Minibinder variants against a Bacteroidota histidine kinase

The target was a histidine kinase from Bacteroidota, possibly a single domain of it: MNTTFLAKRVLIVDDEADICLLLSGLLRRLGYQPTCAHFIEEGRQWLDSQQFDAIFLDLNLPDGLGFDLLPFIKEGQNVAKIIMISAFDGQAERRRATEQGADYFIGKPFTRRSVETALQTIQV

The starting binder was a 64-residue minibinder: MMTPEGVIRLIKMYKKARPNYTLSEGKEFISLLEYVFYLFNGPSEESIKQFEEAKEKMIEELKQ

Folding the sequences together gives this model.
Amino acid sequence: MNTTFLAKRVLIVDDEADICLLLSGLLRRLGYQPTCAHFIEEGRQWLDSQQFDAIFLDLNLPDGLGFDLLPFIKEGQNVAKIIMISAFDGQAERRRATEQGADYFIGKPFTRRSVETALQTIQV
Amino acid sequence: MMTPEGVIRLIKMYKKARPNYTLSEGKEFISLLEYVFYLFNGPSEESIKQFEEAKEKMIEELKQ
């Protein structure tokens, strides 16, 4: 398959630098190519400039709600899968993410297993 | 770079986000932090000492 020639690209949108370091390190170990954005606007700029296979998206960001990126992702030519990450890991938050078009949901803090399971489930 | 202070911040975030965690769940998270810490810093005499000192603080934090 042609997609096996390059590492899959993953965008992380999270304002917490320690979370970005943790998730980036884990994703690189798993063979992915991570990029981190700390704001919704920065995430939009990355999405305008390159294609991503998956996006890890925090719910609360300094410039708004992570949900604000969903229309931009869904409208674009990028068919990236969307994994929402939230400190609030309740059933209501999971249902809301699904209703708004997310492909998967992980509670913070994530584990190696939860990240691997998410990526395997969404086939990224 | 992942710092000893950074992993301690991550444990404090873990506690705040998961107030009903078990000690076993917290230690599993510490194992992930250890893995990523050495991924960025490499195992060396100094990085091992730094993480072991931070680990003691992280376990103490989880027991509070």
């Amino acid at each position: 398959m042609n997609t096996t020639f390059l590492a899959k690209r993953v965008l992380i949108v999270d304002d917490e630098a320690d979370i970005c370091l943790l998730l980036s390190g884990l994703l690189r170990r798993l063979g992915y190519q991570p990029t981190c954005a700390h704001f919704i606007e920065e995430g939009r700029q990355w999405l305008d400039s390159q294609q991503f296979d998956a996006i890890f998206l925090d719910l609360n960001l300094p410039d708004g709600l992570g949900f604000d990126l969903l229309p931009f992702i869904k409208e674009g030519q990028n068919v990236a899968k969307i994994i929402m990450i939230s400190a609030f890991d309740g059933q209501a938050e999971r249902r809301r993410a699904t209703e708004q078009g997310a492909d998967y949901f992980i509670g913070k803090p994530f584990t190696r297993r939860s990240v691997e399971t998410a990526l395997q489930t969404i086939q990224v | 770079m992942m710092t000893p202070e950074g992993v301690i911040r991550l444990i404090k975030m873990y506690k705040k986000a998961r107030p009903n965690y078990t000690l076993s769940e917290g230690k599993e998270f510490i194992s992930l932090l250890e893995y990523v810490f050495y991924l960025f810093n490499g195992p060396s005499e100094e990085s091992i000492k730094q993480f072991e000192e931070a680990k003691e603080k992280m376990i103490e934090e989880l027991k509070q």

All structures and effects described here are computed predictions, untested by experiment.

With L10K, L32E and F40D in the binder, the complex seemed far more loosely bound in the model than with the starting design, which remained the reference. Binder L10 had packed on target D18, I19 and L22, L32 on target L22, F110 and T111, and F40 on target G25. The variant could not be placed reliably. Charging three hydrophobic positions probably spoiled their packing, though no single replacement could be blamed.

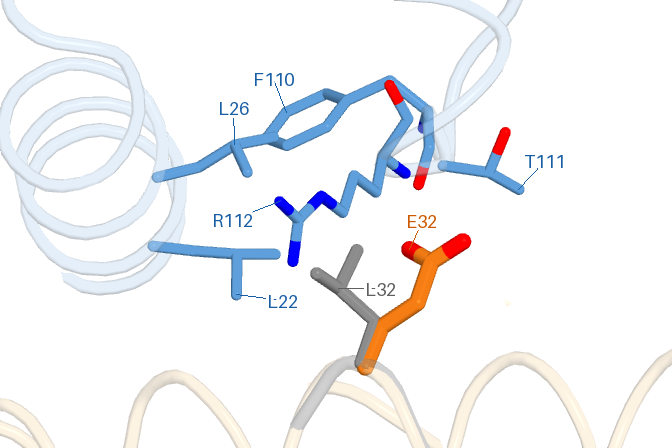
L32E overlaid on the reference pose near target L22, F110 and T111, with the old side chain gray, the new one orange and target residues blue. In every panel, a dashed line is a polar contact in that particular model; a bond that most other predictions lack is treated as absent in the text.

Adding L10Y to the binder was predicted to make binding much weaker. Leucine had rested against target D18, I19 and L22 from the first helix, whereas tyrosine gave no dependable pose. Its ring may have been too bulky for the site.

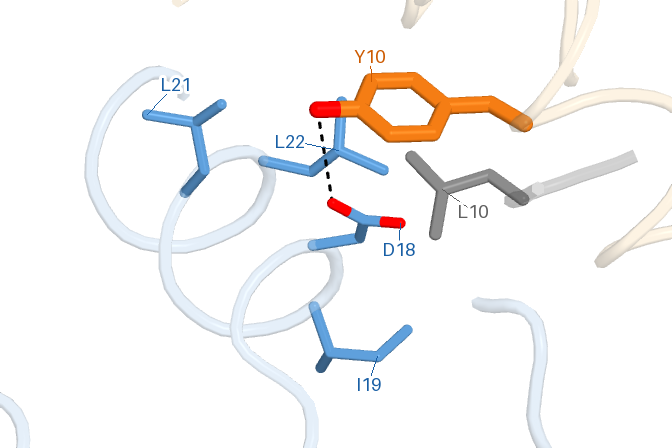
L10Y beside target D18, I19, L21 and L22.

For L10I, the prediction was likely worse binding. Isoleucine kept the contacts with target D18 and L22 but lost I19. Since it matches leucine in size and hydrophobicity, side-chain shape appeared to matter here.

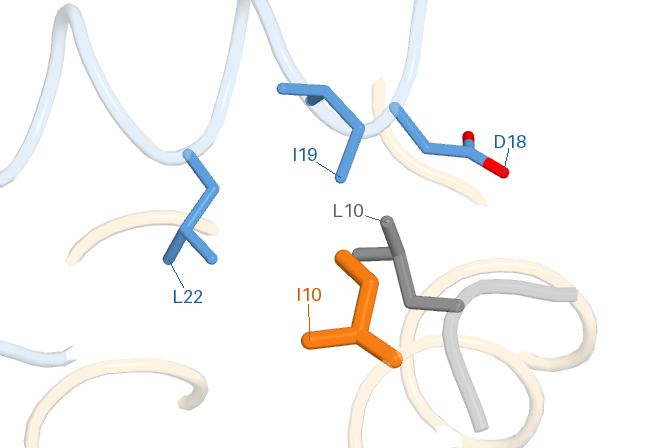
L10I beside target D18, I19 and L22.

In this model, L32H appeared to leave the binder far worse at binding the target. This second-helix residue exchanged its packing on target L22, F110 and T111 for L26 and R112. Histidine formed no salt bridge or hydrogen bond that might have repaid the lost hydrophobic contact.

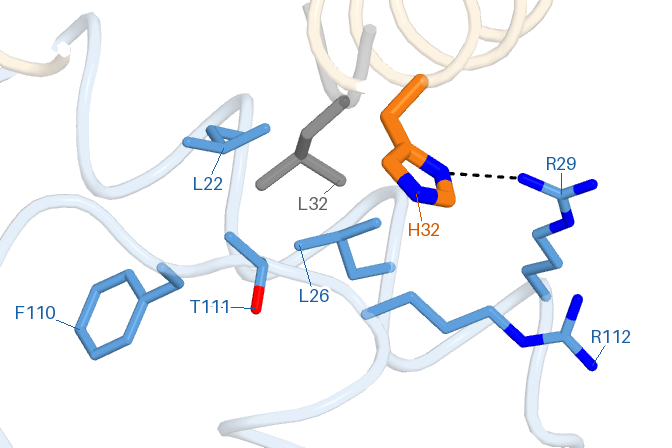
L32H among target L22, L26, F110, T111 and R112.

Against the reference, the L10H design ranked far lower for predicted binding. Leucine's fit against target D18, I19 and L22 gave way to an uncertain binding mode. As with tyrosine, a rigid ring with polar atoms probably suited this largely hydrophobic spot poorly.

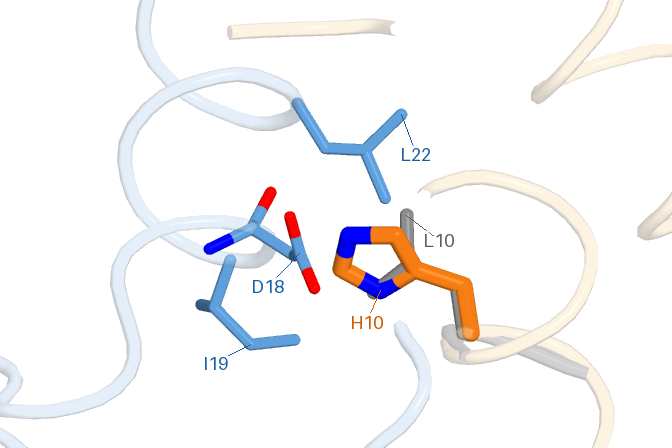
L10H overlaid on the reference pose near target D18, I19 and L22.

With G6E, the modelled complex seemed much more loosely bound. Binder G6, in the first helix, had only grazed target D18, and the variant had no reliable pose. Glutamate may have crowded the gap while bringing its negative charge toward the aspartate.

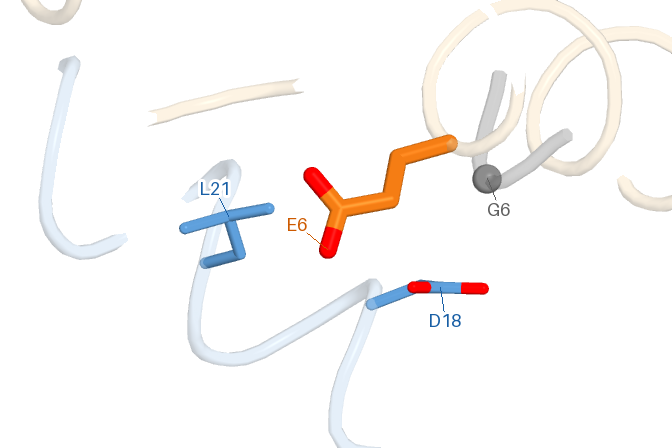
G6E beside target D18 and L21.

Adding P43Y to the binder was expected to make binding tighter, and this design became the reference. Neither proline nor tyrosine at this loop position touched the target consistently, so the contacts did not explain the gain.

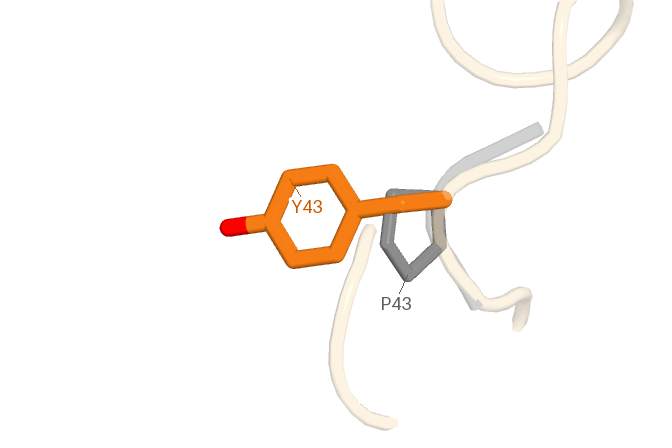
P43Y with the earlier binder overlaid on the new pose and no target residue close enough to draw.

For Y38F, the forecast was likely no change in binding. This second-helix position had no lasting target contact with or without its hydroxyl. The reference stayed as it was.

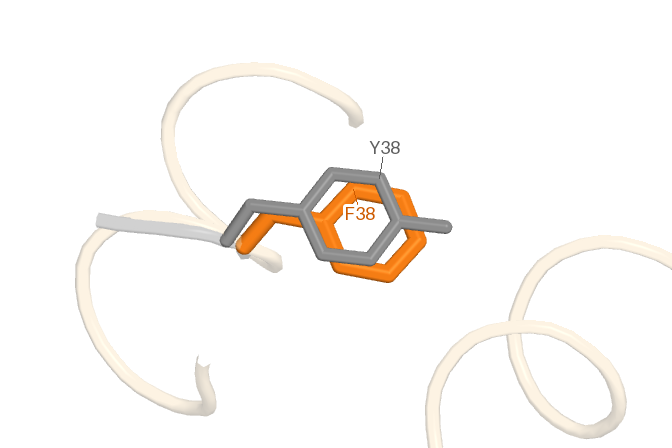
Y38F, with no target residue close enough to draw.

In this model, R18Y, L32D and Y38F together appeared to leave the binder better at binding the target, and all three joined P43Y in the new reference. Binder L32 had packed on target L22, L26 and T111. D32 instead lay against target L26 and R112, formed a salt bridge with R29 and hydrogen-bonded to the R112 backbone. In the binder loop, R18Y gave up a hydrogen bond to the backbone of target P109 for a glancing contact, while F38 still made no steady contact. Elsewhere, binder E28 gained a salt bridge with target R113, and binder M2 and F29 gained packing on target L22 and T111, respectively. Aspartate plausibly suited the nearby arginines better than histidine had, but its contribution was not isolated.

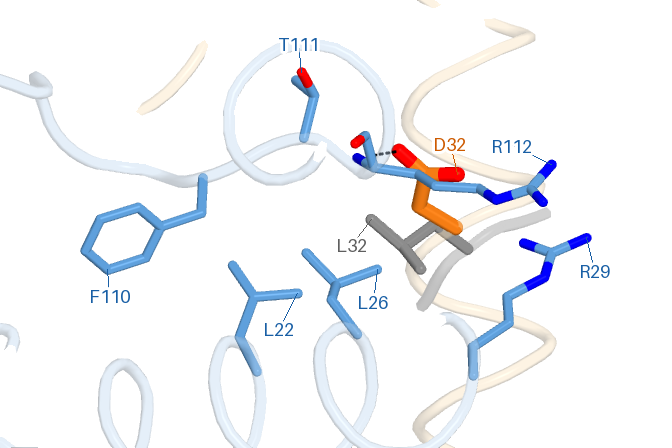
L32D among target L22, L26, R29, T111 and R112.

Compared with the reference, the design carrying R9K, V36I and F40I ranked lower for predicted binding and was set aside. Binder K9 kept the salt bridge to target D18, and I36 kept valine's packing on target L22, G25 and L26. Binder F40 had spanned target L21, S24, G25 and R28, whereas I40 reached only L21. Binder M2 also lost target L22, and contacts shifted around binder Y14, Y18 and D32. A broad ring can lie over the flat spot that glycine leaves on a helix, so its removal was a plausible, unproven cause.

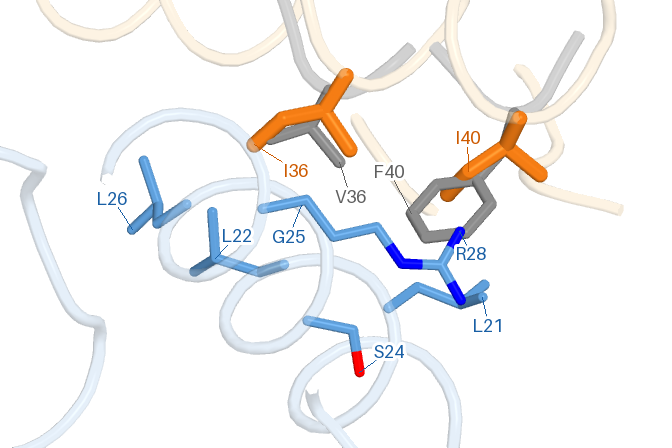
V36I and F40I facing target L21, L22, S24, G25, L26 and R28.

With L10V, L33W and F40K, the computed complex seemed far more loosely bound. Binder L10 had packed on target D18 and L22, L33 had brushed target L22, and F40 had covered the target helix around G25. No trustworthy pose emerged. Valine may have been too short, tryptophan too large or lysine too polar, but their effects could not be separated.

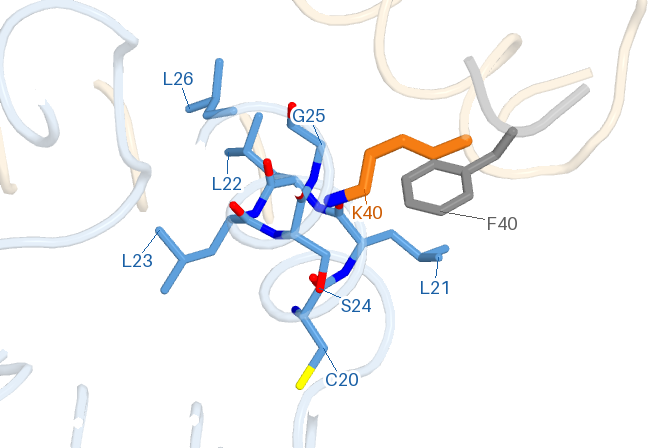
F40K overlaid on the reference pose near target L21, S24 and G25.

Adding Y35Q to the binder was predicted to make little difference to binding, and it was not kept. Tyrosine had packed on target R29 from the second helix, and glutamine did the same while adding a hydrogen bond to it. That gain may have been offset as binder D32 lost its salt bridge with target R29 and binder F40 lost target R28.

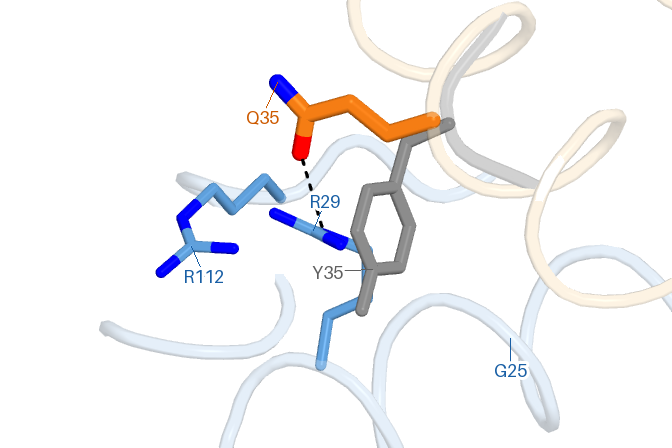
Y35Q beside target G25, R29 and R112.

For A17R, the prediction was essentially unchanged binding, and the reference stood. Alanine, in the first helix, had only skimmed target F88, K108 and P109. Arginine packed on target D89, K108 and P109 and formed a salt bridge with D89, but also approached the positive charge of target R94. Repulsion may have cancelled the benefit of the new contacts.

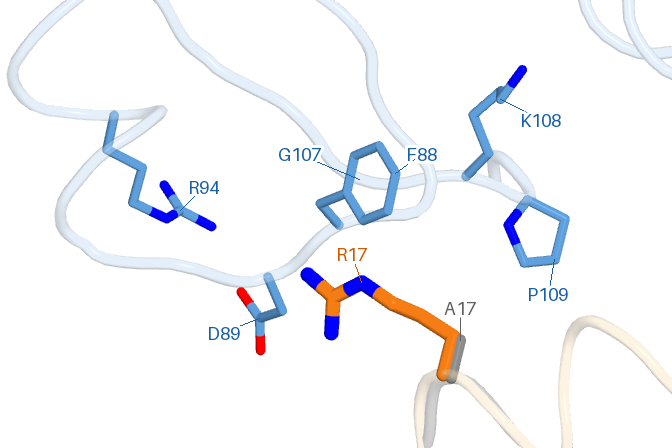
A17R among target F88, D89, R94, K108 and P109.

In this model, I11L, Y14F and Y18R appeared to leave the binder no better or worse at binding, and none was carried forward. Binder position 11 had no steady target contact either way. F14 only brushed target P109 and T111, where Y14 had packed on P109, and R18 recovered its hydrogen bond to the P109 backbone. The result hinted that Y18 was not essential, although the accompanying replacements could have masked an effect.

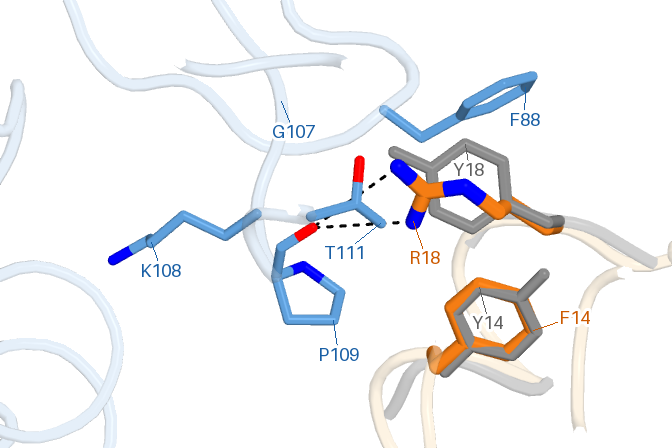
Y14F and Y18R near target F88, K108, P109 and T111.

Set against the reference, the M13E design ranked lower for predicted binding. Methionine had reached from the first helix to target I19 and P109, while glutamate retained only P109. Binder Y14 also moved from target P109 to T111, and binder F40 lost target R28. A carboxylate was probably a poor substitute for a flexible hydrophobic chain here, with acidic target E16 nearby.

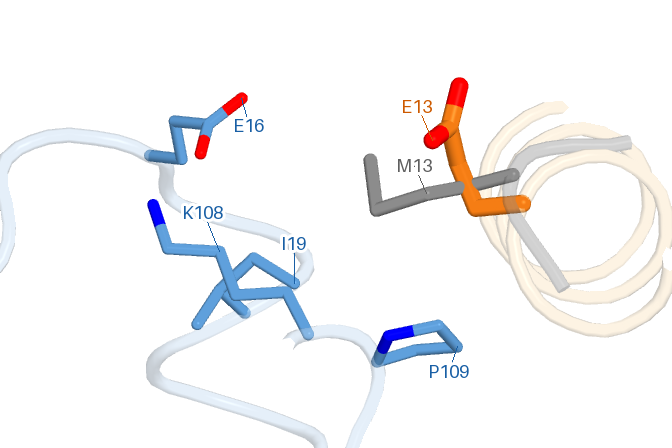
M13E beside target E16, I19, K108 and P109.

With R9K alone, the modelled complex seemed about as tightly bound, and the reference kept arginine. Either residue formed a salt bridge from the first helix to target D18, suggesting that a positive charge was sufficient. This pointed to V36I, F40I or the combination as the source of the earlier three-replacement design's decline.

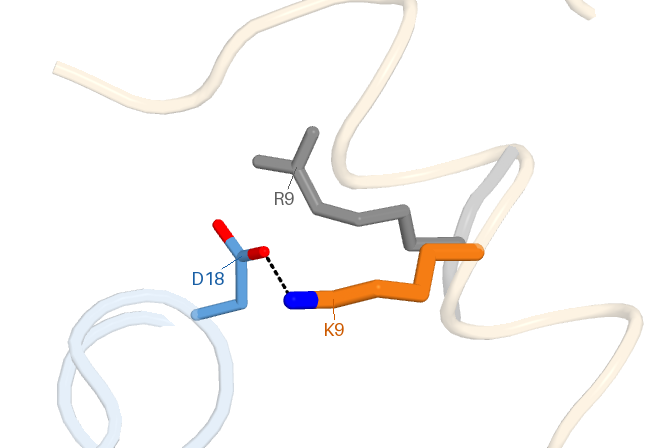
R9K beside target D18.

Adding Y35F to the binder was expected to leave binding about the same, and it was not adopted. Both rings packed on target R29, so the hydroxyl seemed dispensable.

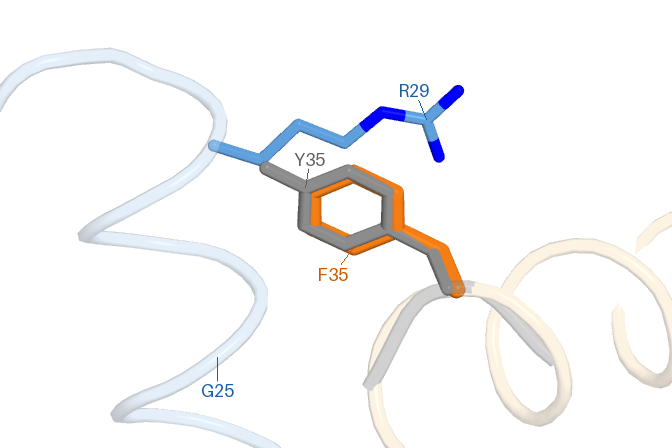
Y35F beside target G25 and R29.

The best design overall carried R18Y, L32D, Y38F and P43Y, and ranked far above the start for predicted binding, with a confidently modelled interface: MMTPEGVIRLIKMYKKAYPNYTLSEGKEFISDLEYVFFLFNGYSEESIKQFEEAKEKMIEELKQ

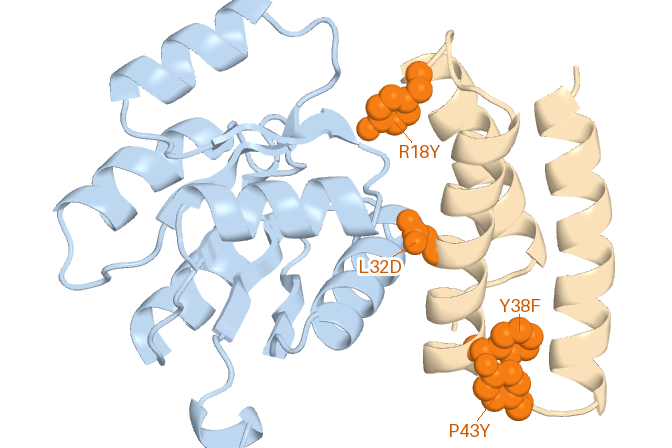
The final complex, with the target pale blue, the binder pale orange and side chains that differ from the start as orange spheres.

The predictions favored a hydrophobic binder face laid across target I19, L21, L22, G25, L26 and P109. Leucine outperformed every alternative tried at binder position 10, methionine beat glutamate at 13, and glycine beat glutamate at 6. Binder F40 covered the helix around target G25, and all designs replacing it fared worse, though always alongside other changes. Binder M2, Y14, F29, V36 and L39 completed the packing.

Around that face, the favored design paired opposite charges: binder R9, or equally lysine, with target D18, binder E28 with target R113, and binder D32 with target R29 beside R112. Binder position 35 accepted tyrosine, phenylalanine or glutamine, positions 17 and 38 tolerated the replacements tried, and tyrosine was preferred to proline at 43 for no evident reason. The predictions argued against rings or beta-branching at binder position 10, histidine at 32, and glutamate at 6 or 13 near the target's acidic residues.